Fitting a helical minibinder to a bacterial anti-sigma factor antagonist

The site on this bacterial anti-sigma factor antagonist poses a problem of mixed chemistry. Its helices expose leucine, isoleucine and valine side chains close to lysines and arginines, so a binder must cover nonpolar surface while accommodating positive charge. The structures and outcomes discussed here are all computational predictions, plausible but not verified by measurement.

The target sequence is: MELITEKQSEVVVFKLKGRLDALTAPEFEQKCLKWLETGESRFAVDLGELEYISSAGIRSILLIAKRLKAQDGGLAFSRISGMVEKVFNIAGIYSLFPMCASLDEAAAQLKP

The starting binder, 74 residues long, is: SPDILRRFLEVLLESDDDEIPDSRFADFERFLRLVLAAEEAASSGDGEGPSAALDEELRRAEEKFAPLIERLEQ

Predicted starting complex, target first:
């Protein structure tokens, strides 16, 4: 999995490429936890290059979402499609987060 | 079943405090893994649907979590 993350304005952005599964989910979680430790609580995650997500990947997203909620923040996604979208729907999480066409739109949904 | 997963998910995320231990997220992951396997088997077209063993594991998982879900929906 390739993961790019940076702070853009008042939102932390993540761009995921490849697979989010049991092998790669720990890296995603650790990057998220590091941002949380610095006081960041609003994450926008672009899924446009993500080809696969497993149940372990979904678990990681839910753990992070709960941590963000505890800090009065939030999580939004951009460019969900294909197999990843199907998994989000099967897992019952598609309607629980903003699903946006672009990272800019996802970031806008997270601003107070 | 998607309904069971959704209800379990609501339990996991709507609890605002530390009453939900991290092990419940692992339980959700395990259950989701079984559901995804069953969905893939059912959608293969020419193959069999989910095996009897997989169906039984799903049923047992649903029974294990149903009391927790019921309690939180009150």

At the outset, Leu5, Leu9 and Leu13 of the binder's first helix cover target Leu62, Ala91, Ile93 and Leu96. Its second helix extends from target Arg59 and Leu63 to Val87 and Ile90. Edited residues always belong to the binder, and each new design is compared with the best so far, called the working design.

The first edit, Arg33 to Glu in the second helix, leaves the ranking about level. Either side chain only grazes target Ser55, which may be why reversing the charge matters little. The edit is not kept.

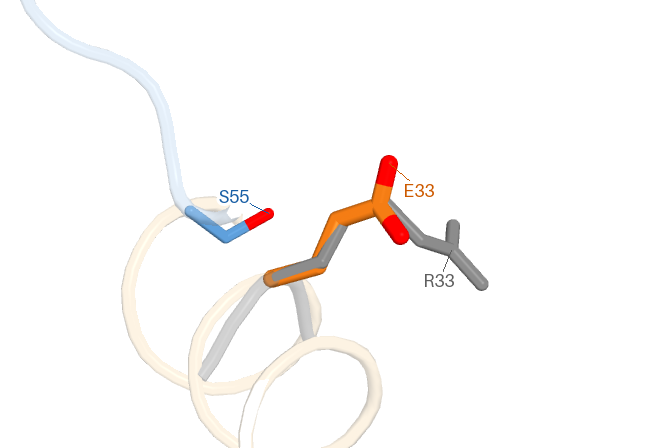
Arg33 to Glu near target Ser55, with the old side chain gray, the new one orange and target residues blue. Only one of the repeated predictions is pictured each time, with dashes for its possible hydrogen bonds; the text follows the consensus of the predictions, so the two can differ.

Combining Phe25 to His, Phe28 to Trp, Glu29 to Gln and Glu39 to Ala has a strongly negative predicted effect. The model cannot place this binder reliably. The edits alter both aromatic rings touching target Leu62 and remove the charge paired with target Arg59, but their contributions cannot be separated.

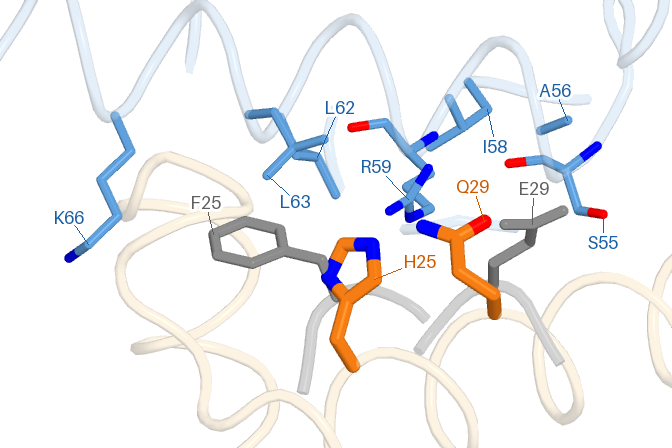
Glu29 to Gln and Phe25 to His, overlaid on the earlier pose beside target Ser55, Arg59, Leu62 and Lys66.

Phe25 to Glu alone makes little predicted difference and is set aside. The glutamate still touches target Arg59 and Leu63, gives up Leu62, and forms a salt bridge with Lys66. Binder Leu12 and Ser15 lose their backbone hydrogen bonds to that lysine, so gains and losses plausibly cancel.

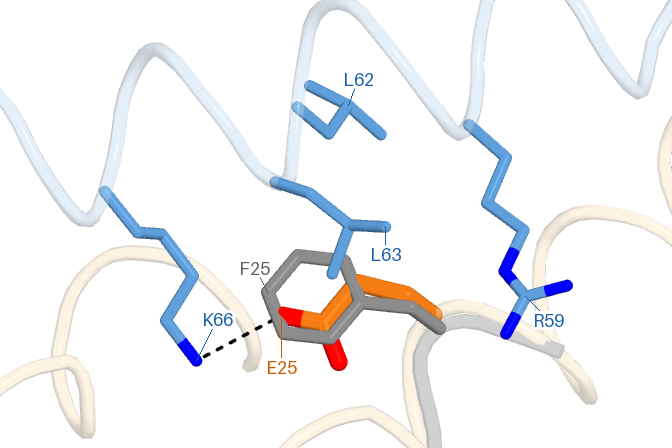
Phe25 to Glu among target Arg59, Leu62, Leu63 and Lys66.

A design with Leu5 to Met, Phe25 to Trp, Glu29 to Asp and Glu39 to Arg ranks higher. Flexible Met5 reaches target Ile90 as well as Ala91. Trp25 lies against target Ser55, Ile58, Arg59 and Leu62, while the shorter Asp29 exchanges the Arg59 salt bridge for a hydrogen bond to Ser55. Arg39 maintains contact with target Ile90, and binder Arg6 and Glu10 now meet target Leu96. Broader nonpolar coverage may outweigh the contacts lost elsewhere along the second helix, though no edit can be credited individually. All four enter the working design.

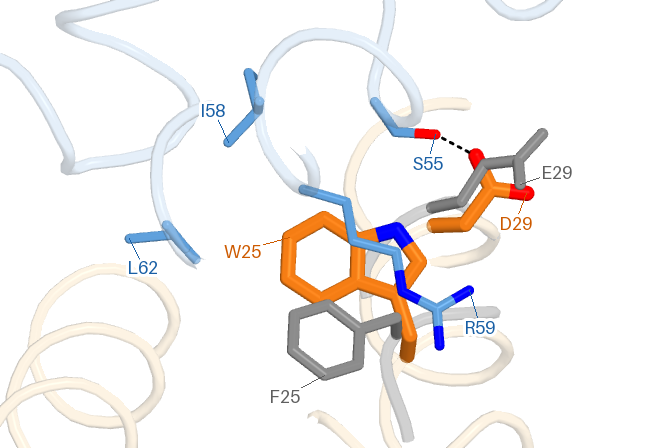
Phe25 to Trp and Glu29 to Asp beside target Ser55, Ile58, Arg59 and Leu62.

With Pro2 to Ser, expected affinity is essentially unchanged. Unlike the proline, serine hydrogen-bonds to the backbone of target Asn89, but a bond at an exposed helix end probably gains little over one to water. Proline stays.

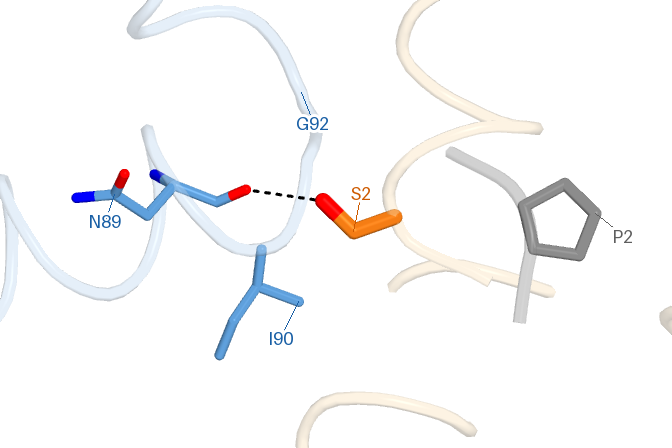
Pro2 to Ser near target Asn89, Ile90 and Gly92.

The modelled interaction gets much weaker when Met5 to Tyr, Leu9 to Tyr, Glu14 to Asp and Asp22 to Tyr are made together. No dependable binding arrangement emerges. Bulky rings may fit poorly where Met5 and Leu9 met target Ala91, Leu62 and Ile93, and the acid paired with target Arg59 is also gone.

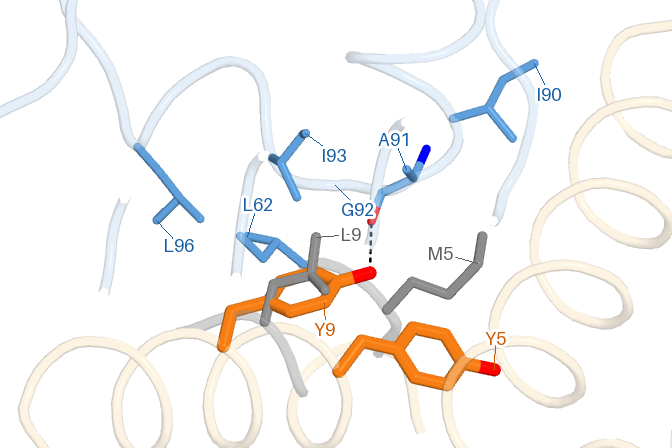
Leu9 to Tyr and Met5 to Tyr with target Leu62, Ile90, Ala91, Ile93 and Leu96.

Pairing Pro21 to Leu with Leu32 to Ala is expected to reduce affinity. Leu21, in the loop between the first two helices, reaches target Leu62 and Leu63, but neighboring Ile20 loses its contact with Leu62 and its backbone hydrogen bond to Arg59. Ala32 appears too short to replace leucine against target Ser55 and Ala91. Either edit could be responsible.

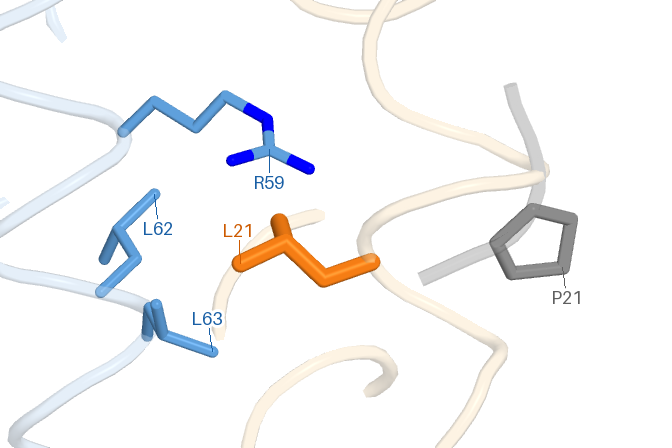
Pro21 to Leu beside target Arg59, Leu62 and Leu63.

Glu56 to Arg, in the third helix, ranks lower. Neither residue has a lasting contact with the target, and small shifts elsewhere do not explain the result. Added positive charge may be unfavorable opposite a basic site, or may disturb the binder's own fold.

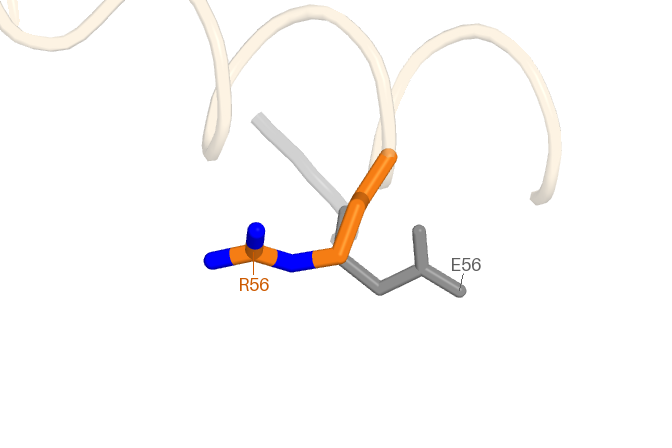
Glu56 to Arg, with no target residue close enough to be drawn.

For Leu13 to Ile, the predicted effect is negative. Leucine nestles against target Leu62, Leu96 and Phe97, whereas its isomer only skims them. Isoleucine branches closer to the backbone, so this patch seems sensitive to shape as well as hydrophobicity.

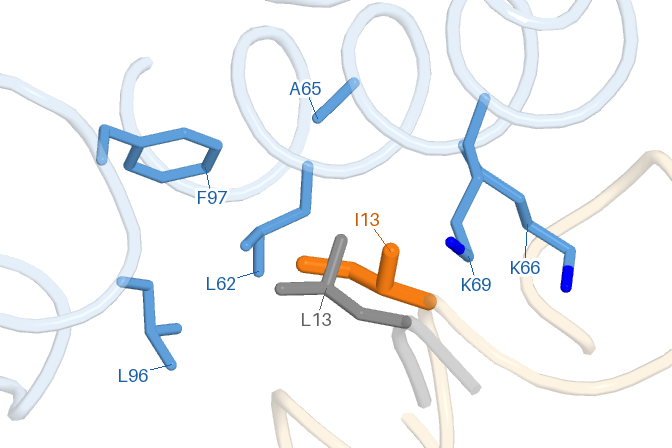
Leu13 to Ile near target Leu62, Lys66, Leu96 and Phe97.

The modelled interaction also weakens with Leu13 to Ala, Ile20 to Gln and Trp25 to Leu. The binder shifts, leaving Ala13 against target Leu63 and away from the leucine's former patch. Gln20 makes no persistent contact, Leu25 misses target Ile58 and Leu62, and binder Leu9 slips off Leu62 and Ile93. The combined loss of nonpolar bulk is a likely cause.

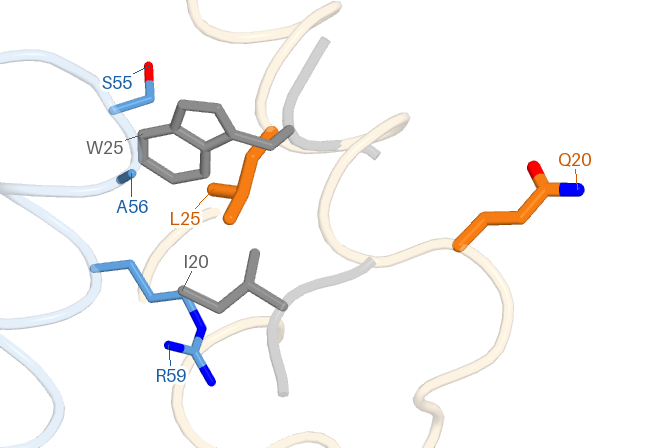
Trp25 to Leu and Ile20 to Gln near target Ser55, Ala56 and Arg59.

Glu10 to Gln, Arg24 to Asp and the binder's own Arg59 to Ala are together expected to enhance affinity, and all are carried forward. Gln10 touches target Leu96 as the glutamate did, and the other positions stay off the interface, so contacts offer no explanation. The binder does become more negative overall, which might suit this basic site.

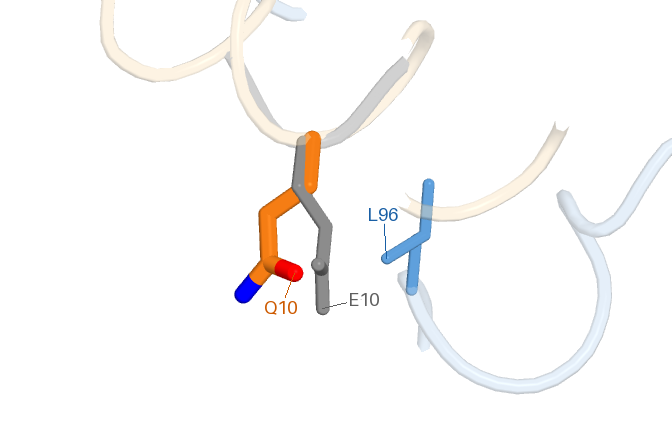
Glu10 to Gln beside target Leu96.

A design with Pro21 to Ile and Leu32 to Asn ranks about the same and is not adopted. Ile21 makes no regular contact. Asn32 replaces nonpolar contact with target Ile90 and Ala91 by a hydrogen bond to the Ile90 backbone, while binder Met5 loses both those residues. Polar contact may compensate here in a way alanine cannot, although the accompanying edits cloud the comparison.

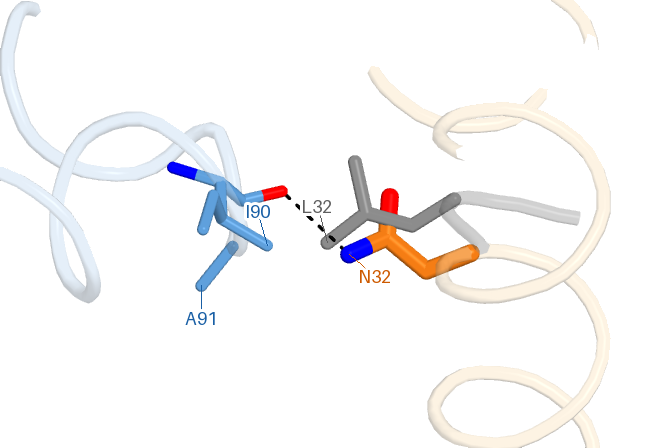
Leu32 to Asn beside target Ile90 and Ala91.

Phe28 to Lys is expected to reduce affinity sharply. The phenylalanine rests against target Ala91 in the working design, and with lysine the model finds no convincing placement for the binder. A charge is probably costly in this nonpolar setting, and the ring may also support the binder's helices.

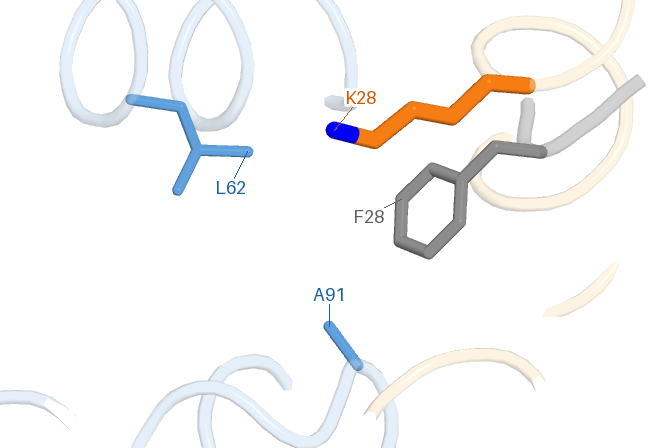
Phe28 to Lys with target Leu62 and Ala91.

Val35 to Ser has a positive predicted effect and joins the working design. Serine only brushes target Ile90, which valine touched directly, but binder Leu36 regains target Val87 and Trp25 hydrogen-bonds to the backbone of target Ser55. The smaller residue may let the second helix settle differently, even though binder Ile20 loses target Leu62.

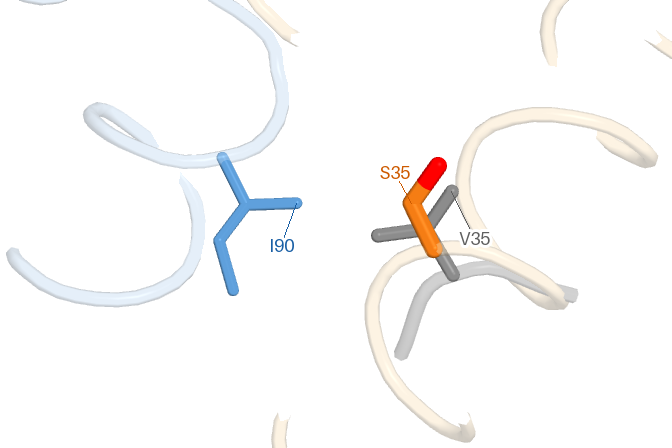
Val35 to Ser beside target Ile90.

With Met5 to His, Leu9 to Ile, Glu14 to Asp and Asp22 to Ser, the design ranks far lower. His5 hydrogen-bonds to the backbone of target Ile90, Ile9 keeps the leucine's partners, and Asp14 forms a salt bridge with target Lys69. However, Ser22 cannot maintain the salt bridge to target Arg59, and binder Leu13 loses target Leu62 and Leu96. The new polar contacts apparently fail to repay these losses.

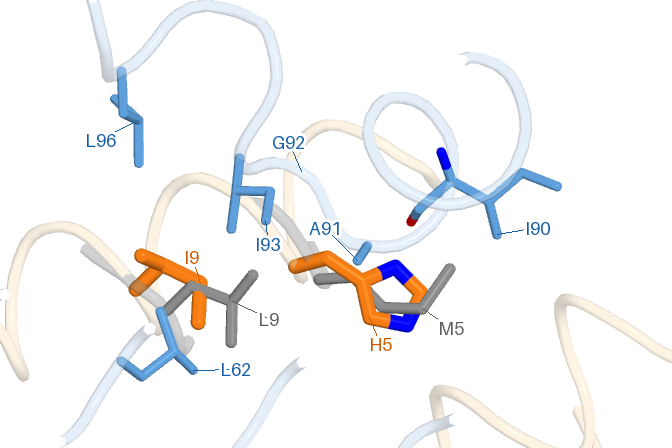
Leu9 to Ile and Met5 to His with target Leu62, Ile90, Ala91, Ile93 and Leu96.

Pro2 to Ser with Ile20 to Phe makes the modelled interaction stronger, and both are kept. Ser2 sits against target Ile90. Phe20 only grazes target Arg59, giving up isoleucine's backbone hydrogen bond to it and the contact with Leu63. Binder Phe28 takes up target Ile58 as Trp25 withdraws from it. Ser2 alone was neutral earlier, which hints at a role for Phe20, but the contacts do not clearly explain the gain.

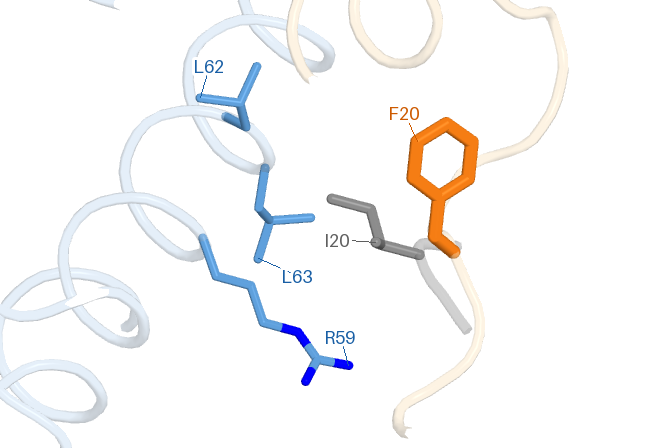
Ile20 to Phe near target Arg59, Leu62 and Leu63.

The predicted effect of Ser23 to Glu, Trp25 to Asp and Leu36 to Val is strongly negative. Glu23 approaches the like charge of target Glu29, Asp25 loses the ring's contact with target Arg59, and Val36 no longer reaches target Val87. Binder Leu9 also parts from target Ile58 and Leu96. Repulsion and lost packing may both contribute, though glutamate was tolerated at position 25 in the starting design, where it paired with target Lys66.

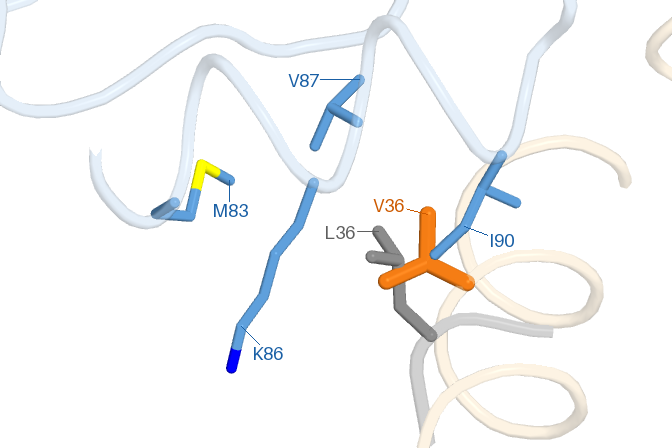
Leu36 to Val near target Met83, Lys86, Val87 and Ile90.

Ile69 to Val, in the third helix, ranks higher and is retained. Neither side chain engages the target, so the interface does not account for the result. An adjustment within the binder is possible.

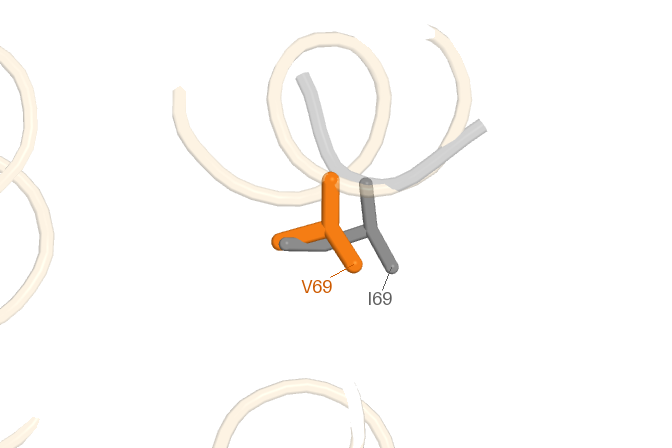
Ile69 to Val, with no target residue close enough to be drawn.

On its own, Leu36 to Val leaves the modelled interaction about as strong as before and is not kept. Valine retains target Ile90 and loses Val87, which binder Leu32 picks up. This suggests that the large drop in the earlier three-edit design owed more to Glu23, Asp25 or the combination.

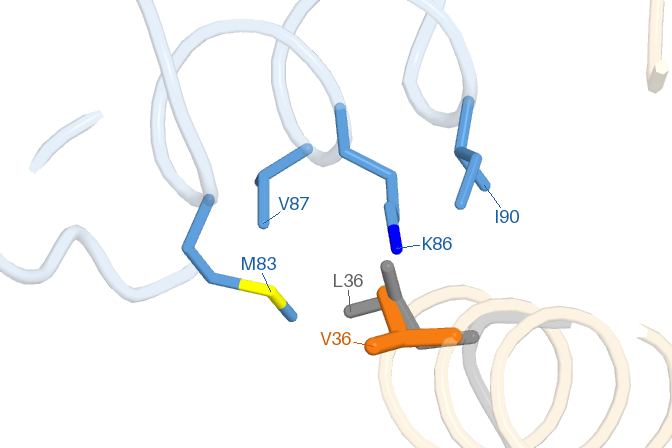
Leu36 to Val alone, beside target Met83, Lys86, Val87 and Ile90.

The best design overall carries Ser2, Met5, Gln10, Phe20, Asp24, Trp25, Asp29, Ser35, Arg39, Ala59 and Val69. It ranks far higher than the start, and its interface is predicted with confidence.

Its sequence is: SSDIMRRFLQVLLESDDDEFPDSDWADFDRFLRLSLAAREAASSGDGEGPSAALDEELARAEEKFAPLVERLEQ

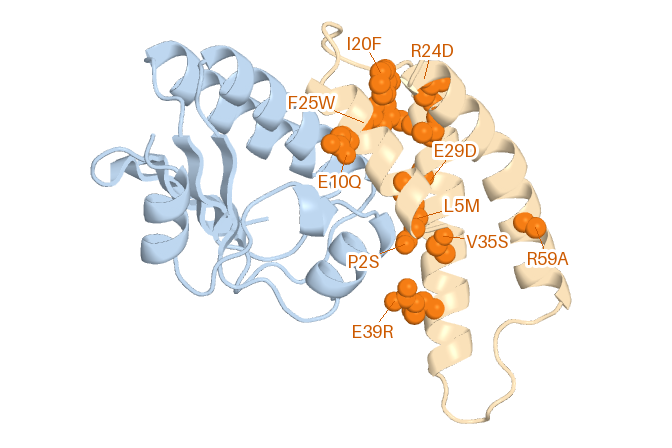
The final complex, with the target pale blue, the binder pale orange and side chains that differ from the start as orange spheres.

For this target, the predictions favor a nonpolar center with polar partners around it. Binder Leu9 and Leu13 cover target Ile58, Leu62, Ile93, Leu96 and Phe97, with leucine preferred to isoleucine at position 13. Binder Phe28 supplies an uncharged ring beside target Ile58. Met5, Leu32 and Leu36 cover the patch formed by target Val87, Ile90 and Ala91, where the model is more forgiving: valine serves at position 36, asparagine is tolerated at 32 in one paired edit, and serine outranks valine at 35.

Around that center, binder Glu19 and Asp22 pair with target Arg59, against which Trp25 also rests. Binder Glu40 pairs with target Lys86, Asp29 hydrogen-bonds to target Ser55, and backbone hydrogen bonds tie binder Leu12, Ser15 and Asp17 to target Lys66. Several of these contacts are never tested individually. The predictions argue against lysine at position 28, arginine at 56, and trimming several nonpolar side chains at once. Less certainly, because the edits come in groups, they disfavor tyrosines at 5 and 9, losing the acid at 22, and placing an acid near target Glu29.